# An antibody against calmodulin: greasy helices and polar edges

How does an antibody hold a surface where phenylalanines, leucines and methionines lie beside acidic side chains and exposed backbone? Burying the greasy groups releases water, but any polar group buried with them needs a new partner. That is the problem posed by this site on calmodulin from Anaeramoeba flamelloides, whose sequence here may represent a single domain.

The target is MSTGPTDEELKKAFDLIDTDGNGTLDETEIKKLFAQFGQELTDEEYKQMMSEVDTDGNGVIDFDEFKRMFRD

The starting antibody Fv is VH: EVQLQQSGTVLARPGASVKMSCKASGYTLRHYATHWVKQRPGQGLEWIGTILPLFSYTSYNQKFKGKAKLTAVTSASTAYMEVSSLTNEDSAVYYCTRQYILEPNGLDYWGQGTSVTVSS VL: DVLMTQTPLSLPVSLGDQASISCRSSQSLVNSDGINPLEWYLQKPGQSPKLLIYKASNRDSGVPDRFSGSGSGTDFTLKISRVEAEDLGVYYCFQSLRLHTFGGGTKLEIK

Predicted structure:
């Protein structure tokens, strides 16, 4: 199958979204990602999405979780 | 080689539904937004909606809510759009196009279009 | 809703002319990072649209440098410095700040 993004590409994207540099993506940062597609993610949409993708239930996405979303 | 291959021409009657496909090759469908765009004969482009399979997320132009339904089967590398309750106003060419989610610099590849004709 | 208005609707030119196409939005397109998510597409007869310009002024890969985009906020311009026959077709602007909206199109055609 065609390759997904490299670890370097994923790290650059993650760091750009992680504007406060704390190593995780929170609700504000995920909403910013969607805004780059012209999408205004509501609080309800965010909660539903996170119930499906948040693997450890801590309400944020760290870089290892971010990588796994793109690696299969 | 990146390609979006769309399903063939549809001749439909008013009130029917049509489900058209957009098969992605040369890239991982799940990592891209797929947008759908309508163009009636001799007229301009109109955004219908977007699907982001990675996030199980869809959004629609308000005009097309309830009219169009977007889905994807990522294991088949295929996005779908169903247009229901067809009228003459739905006669158009429908395009699928992609946008990279990590660097959304525009709609860089487009399918060839699916022509739908609704006859009374 | 963000409305996108293109002028002119039709632009007849001679080959070698400069062409200028205007796109105006009903509200500012500047996002929180200072970027204008405004794009230009060319649709040649019988073909799918093709991306020319993104983020108001960046040429997509393979787009000749005779195409340039400019503007910010509500006023955007696409210029073609020397029109060639391959440039003929319909040009659309497209915004991605609040969902998505195409402009109505500008047909570039020979006088």

All structures and binding effects described here are computed, and none has been measured. Numbering runs sequentially along each chain, without a standard antibody scheme. Antibody residues carry VH or VL, and unprefixed residues belong to the target. Each trial modifies the template, meaning the best design so far.

## The CDR-H3 and CDR-H2 contacts

What happens with L to K at VH position 102 and H to W at VL position 100? The variant is predicted to bind much worse. In the template, VH L102 nestles against P5, A13, F66 and F70, while VL H100 hydrogen-bonds to Q39 and the F37 backbone. The variant has no reliable modelled placement. Burying a charge among nonpolar groups is a plausible cause, though the bulky tryptophan could also contribute.

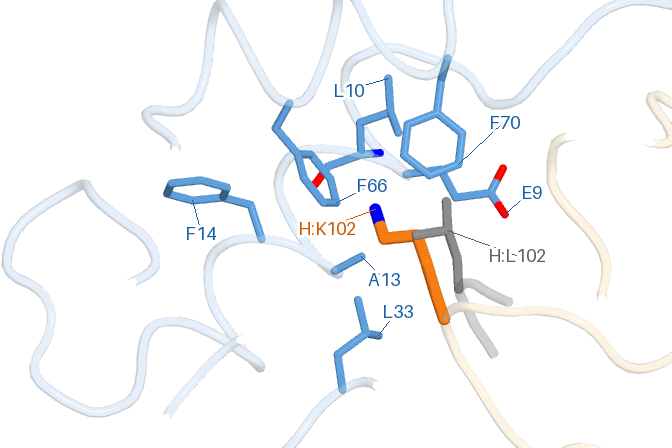
VH L to K at position 102 near A13, F66 and F70, with the variant laid onto the earlier design's pose (old side chain gray, new orange, target residues blue). Dashes in these pictures mark polar contacts in a single prediction; some don't hold up in repeat predictions, and the text doesn't count them.

What about L to Y at VH position 54 with Y to W at VH position 57? These substitutions are expected to hurt badly. VH L54 rests on M69 and F70, and VH Y57 on F34, Q39, L41 and E45. Both replacements are larger, so crowding is possible, but no dependable structure emerges to show it.

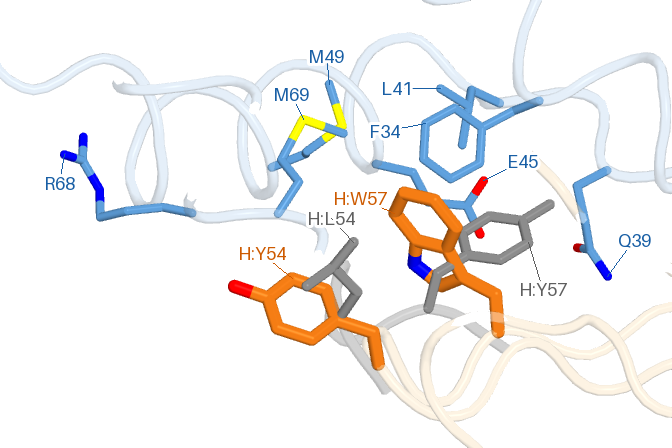
VH Y to W at position 57 and L to Y at position 54, with F34, Q39, L41 and M69.

## The target's N-terminus and central loop

How does T to I fare at both VH positions 28 and 58? The pair is predicted to stabilize the complex, and both substitutions enter the template. VH T28 only grazes S2, whereas VH I28 packs against T3. VH position 58 goes from no lasting contact to brushing E45, and VH T50 gains packing on Q39. Replacing hydroxyls with hydrocarbon may improve the fit at the edges, though the two effects cannot be separated.

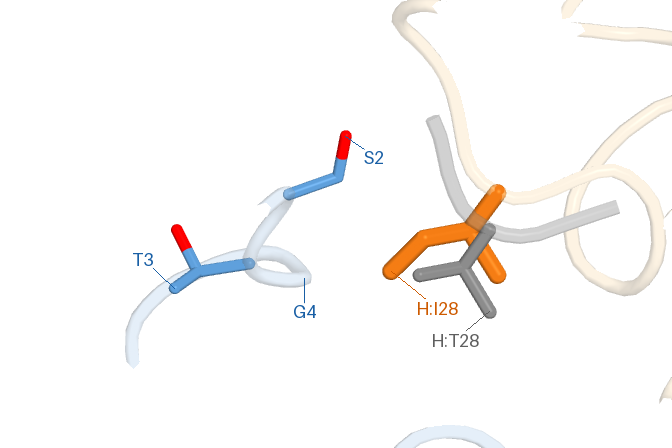
VH T to I at position 28, beside S2, T3 and G4.

Now take L to I at VH position 54 and H to L at VL position 100: what follows? This design is predicted to bind better and becomes the template. VH I54 retains the contacts with M69 and F70. VL L100 gives up the histidine's hydrogen bonds and lies against G38. Elsewhere, VH R30 gains a salt bridge with D72, and VH L52 leaves F37. Those hydrogen bonds seem dispensable, perhaps because they barely repay the cost of shedding water.

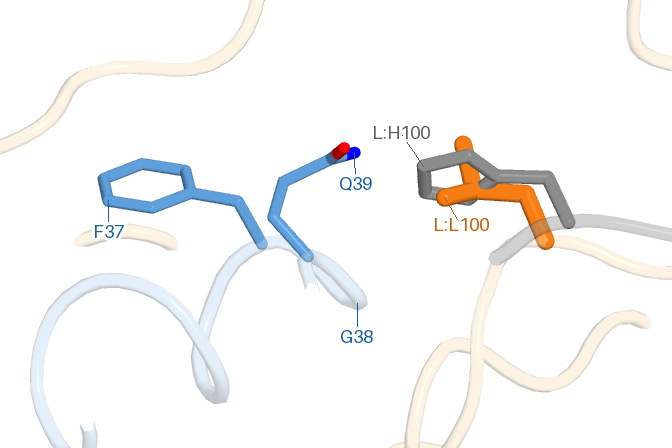
VL H to L at position 100, beside F37, G38 and Q39.

Where do Y to N at VH position 27 and T to S at VH position 50 lead? They are predicted to destabilize the complex severely. The backbone hydrogen bond from VH position 27 to S2 disappears. VH S50 still hydrogen-bonds to Q39 but, lacking a methyl group, no longer packs against it. VH L52 also loses F34. The smaller side chains may leave their loops less well supported.

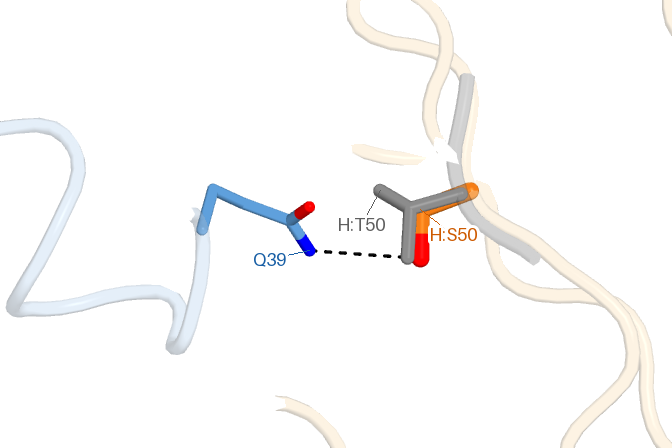
VH T to S at position 50, with Q39.

## CDR-H2 and its neighbours

What comes of F to S at VH position 55 with I to G at VH position 58? A large loss of binding is predicted. VH F55 spans L33, F34, M49 and M69. Serine keeps only F34 and adds a hydrogen bond to Q39, while VH S56 loses its bond to E52. VH G58 merely skims Q39. Removing the ring probably leaves hydrophobic surface uncovered, and glycine may loosen the loop.

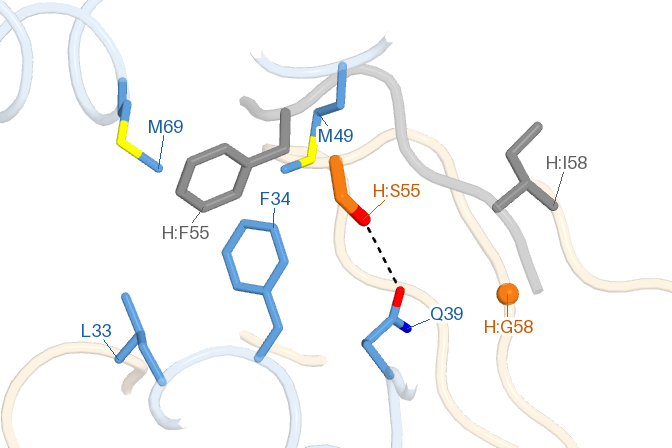
VH F to S at position 55 and I to G at position 58, with L33, F34, Q39, M49 and M69.

Consider Y to L at VH position 57 with S to Q at VL position 32: which way does it go? The pair is expected to hurt greatly. VH L57 keeps F34 and L41 and reaches E45, but loses the tyrosine's packing and hydrogen bond with Q39. VL position 32 hardly meets K32 in either form. This suggests that hydrophobicity alone is insufficient at VH position 57.

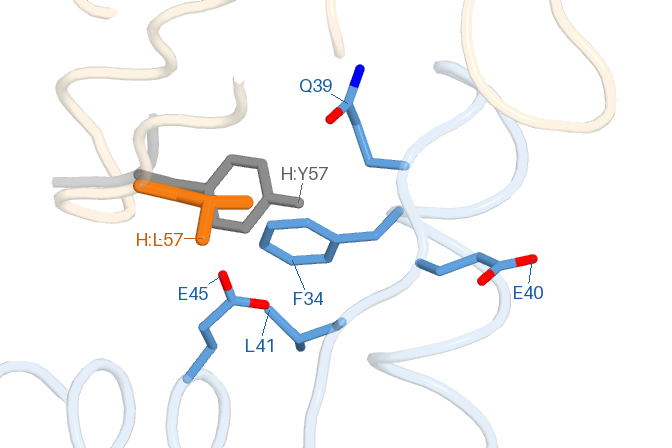
VH Y to L at position 57, with F34, Q39, L41 and E45.

And H to L at VH position 31 with Y to R at VH position 57? The result is predicted to bind far worse. VH R57 keeps F34, L41 and the hydrogen bond to Q39, even adding a salt bridge with E45. But VH position 31 trades F70 for P5, and VH R30 loses its bond to the M69 backbone. An exposed salt bridge may be poor compensation for losing the aromatic contacts.

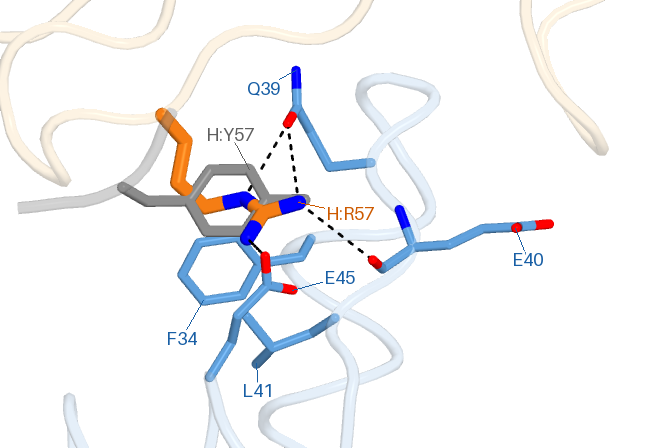
VH Y to R at position 57, with F34, Q39, L41 and E45.

What is the effect of A to N at VH position 33 and F to K at VH position 55? The combination is predicted to destabilize the complex sharply. VH N33 packs on F37, which alanine scarcely reached. VH K55, however, abandons the phenylalanine's hydrophobic partners and only brushes E52. As with serine, losing that ring is the likeliest explanation.

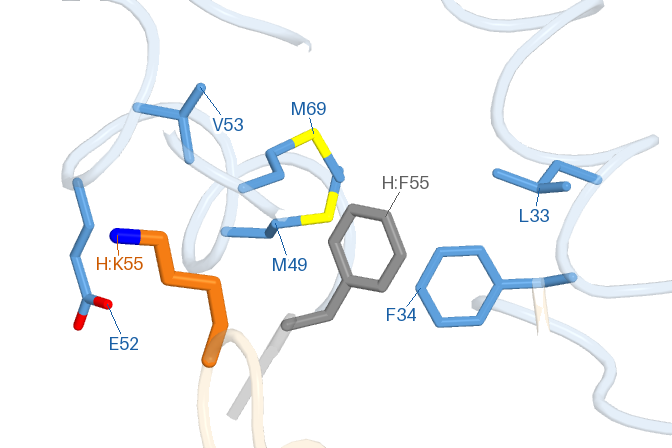
VH F to K at position 55, with L33, F34, M49, E52 and M69.

How does the complex respond to T to Q at VH position 50 and L to D at VL position 99? The variant is predicted to bind worse. VH Q50 bonds to the F37 backbone instead of Q39, and VH L52 moves from F34 to F37. VL D99 loses the backbone-to-backbone hydrogen bond with G38, a reminder that changing a side chain may disturb main-chain pairing.

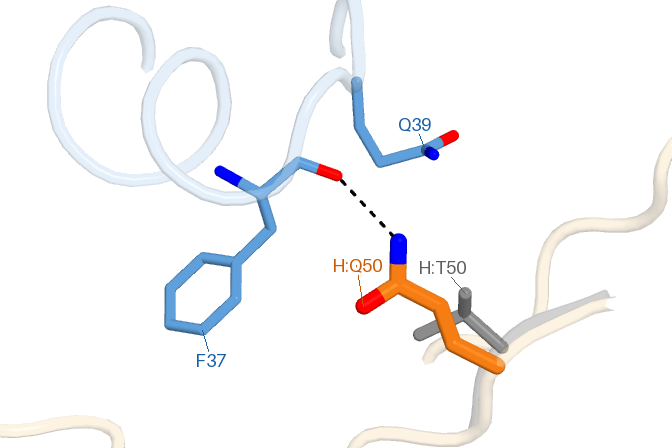
VH T to Q at position 50, with F37 and Q39.

## CDR-H1 and the target's C-terminus

What does R to I at VH position 30 do alone? It is expected to hurt severely. VH R30 hydrogen-bonds to the M69 backbone and both packs against and pairs with D72. Isoleucine instead meets P5 and L10, the binding pose shifts, and VH H31 leaves F70. The arginine appears to help position this loop at the target's C-terminal end.

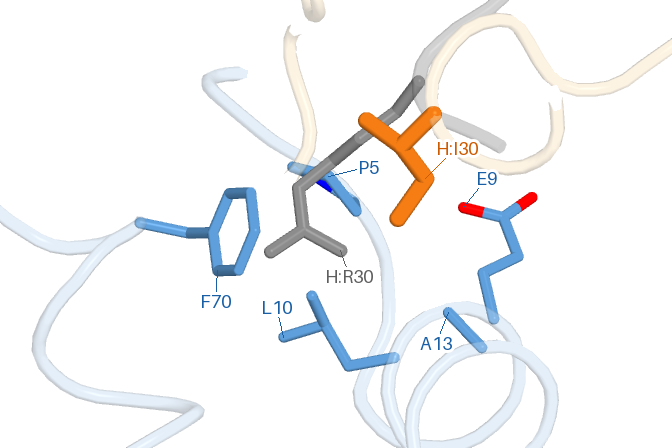
VH R to I at position 30, near P5, L10 and F70, with the old binder laid onto the new pose.

What of R to W at VH position 30 with L to G at VL position 97? Worse binding is predicted. VH W30 makes no lasting contact, and VH Y57 loses its hydrogen bond to Q39. VL position 97 remains marginal to A35 and G38, so the missing arginine is the more visible explanation.

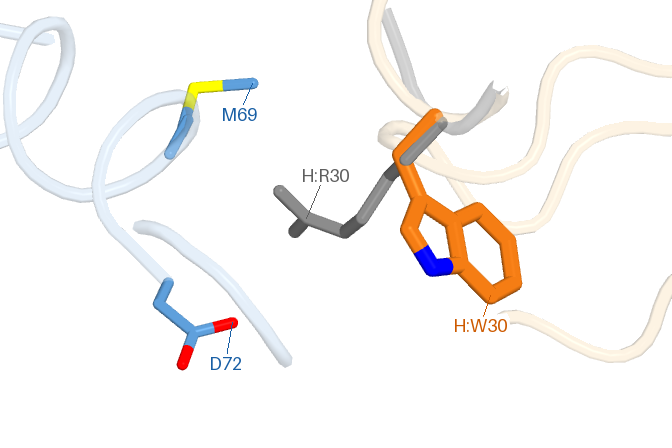
VH R to W at position 30, with M69 and D72.

Suppose we combine R to L at VH position 30 with P to K at VH position 104: what then? The design is predicted to bind much worse. VH L30 leaves M69 and D72 for P5, L10, A13 and F70, and the pose shifts again. VH K104 keeps Q36 and bonds to the A35 and Q36 backbones, but loses the proline's contact with F37. New contacts need not repay a displaced interface.

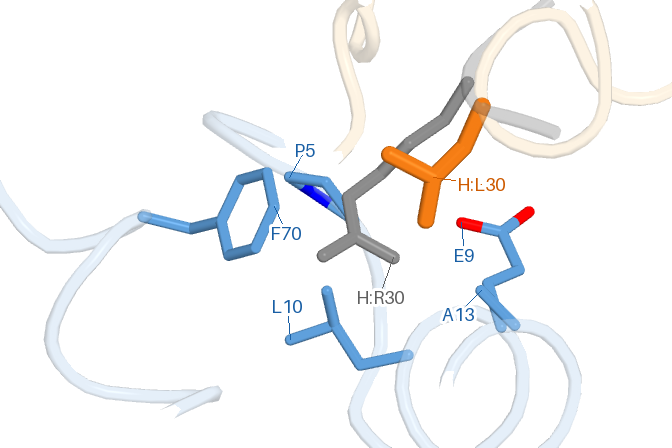
VH R to L at position 30, near P5, L10, A13 and F70, with the old binder laid onto the new pose.

## Around F37 and F70

What does I to P at VH position 101 change? Predicted binding stays about the same, and the template is retained. Proline keeps F37 but loses F70. VH A33 and VH L52 gain contact with F37 as VH P104 loses it, so the gains and losses may cancel.

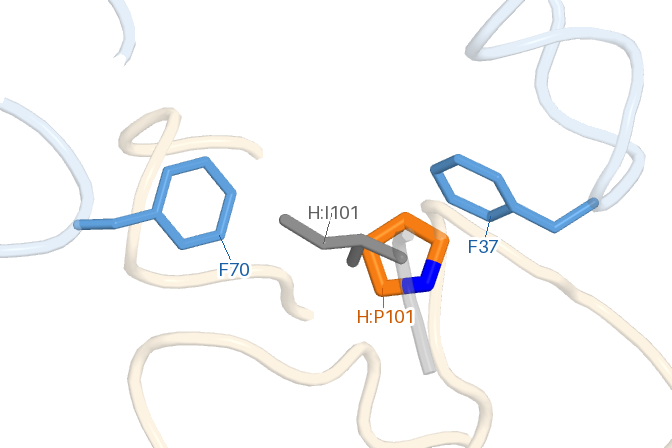
VH I to P at position 101, with F37 and F70.

What does A to F at VH position 33 bring? It is expected to help, and it joins the template. Where alanine just reached F37, the ring packs against F34, F37 and Q39, and VH I101 gains L33. Filling this space apparently outweighs losing the VH T50 contacts with Q39 and the VH R30 salt bridge.

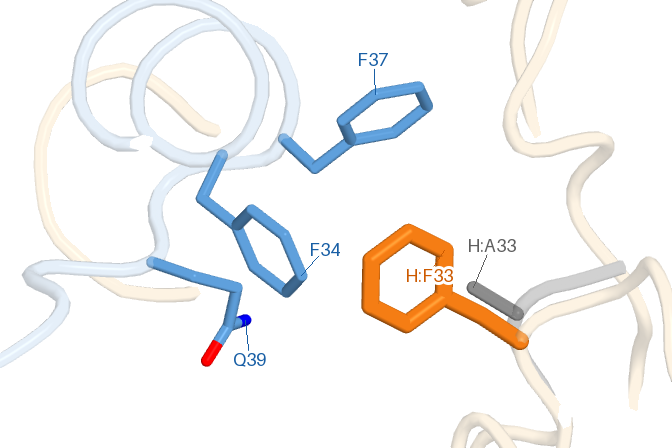
VH A to F at position 33, with F34, F37 and Q39.

How do R to W at VH position 30 and P to L at VH position 104 fare? They are predicted to destabilize the complex greatly. VH W30 keeps the bond to the M69 backbone but loses D72, VH L104 keeps F37 but loses Q36, and VH Y27 lets go of S2. These modest changes do not fully explain so large an effect.

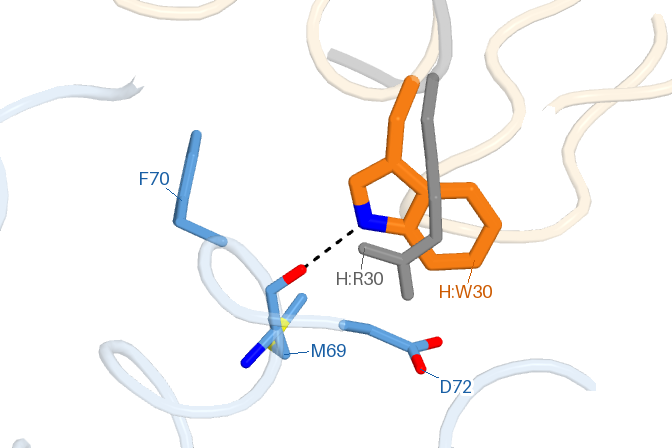
VH R to W at position 30, with M69, F70 and D72.

## The whole interface

The best design is predicted to bind far better than the start, with a confidently modelled interface. It carries T to I at VH positions 28 and 58, A to F at VH position 33, L to I at VH position 54, and H to L at VL position 100.

Its sequence is VH: EVQLQQSGTVLARPGASVKMSCKASGYILRHYFTHWVKQRPGQGLEWIGTILPIFSYISYNQKFKGKAKLTAVTSASTAYMEVSSLTNEDSAVYYCTRQYILEPNGLDYWGQGTSVTVSS VL: DVLMTQTPLSLPVSLGDQASISCRSSQSLVNSDGINPLEWYLQKPGQSPKLLIYKASNRDSGVPDRFSGSGSGTDFTLKISRVEAEDLGVYYCFQSLRLLTFGGGTKLEIK

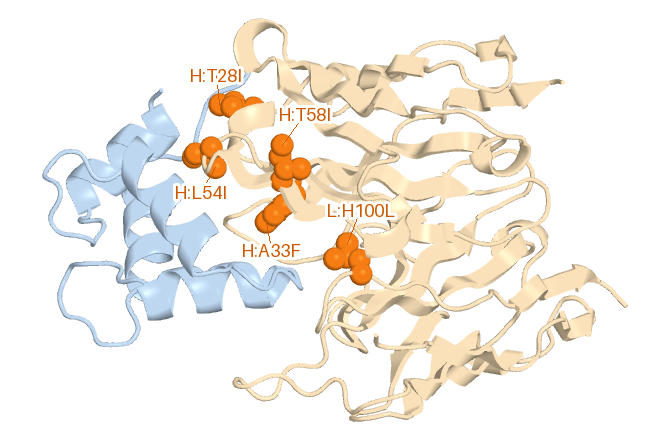
The final complex, with the target pale blue, the binder pale orange and side chains that differ from the start as orange spheres.

So what does this target want? The predictions favor a hydrophobic centre: phenylalanine at VH positions 33 and 55 against F34, F37 and the methionines, with aliphatic side chains at VH positions 54 and 102 near F70. VH position 101 accepts isoleucine or proline. VH Y57 supplies both a ring for packing and a hydrogen bond to Q39.

At the edges, the predictions favor keeping VH R30 beside M69 and D72, although its salt bridge is dispensable, along with VH Y27, H31 and P104 and the backbone pairing of VL L99 with G38. They also favor the isoleucines at VH positions 28 and 58 and leucine at VL position 100. They argue against small or charged residues in the centre, larger rings at VH positions 54 and 57, and hydrophobic replacements for VH R30. Most of these preferences come from paired substitutions, so those for VH F33 and VH R30, each tested alone, are the firmest.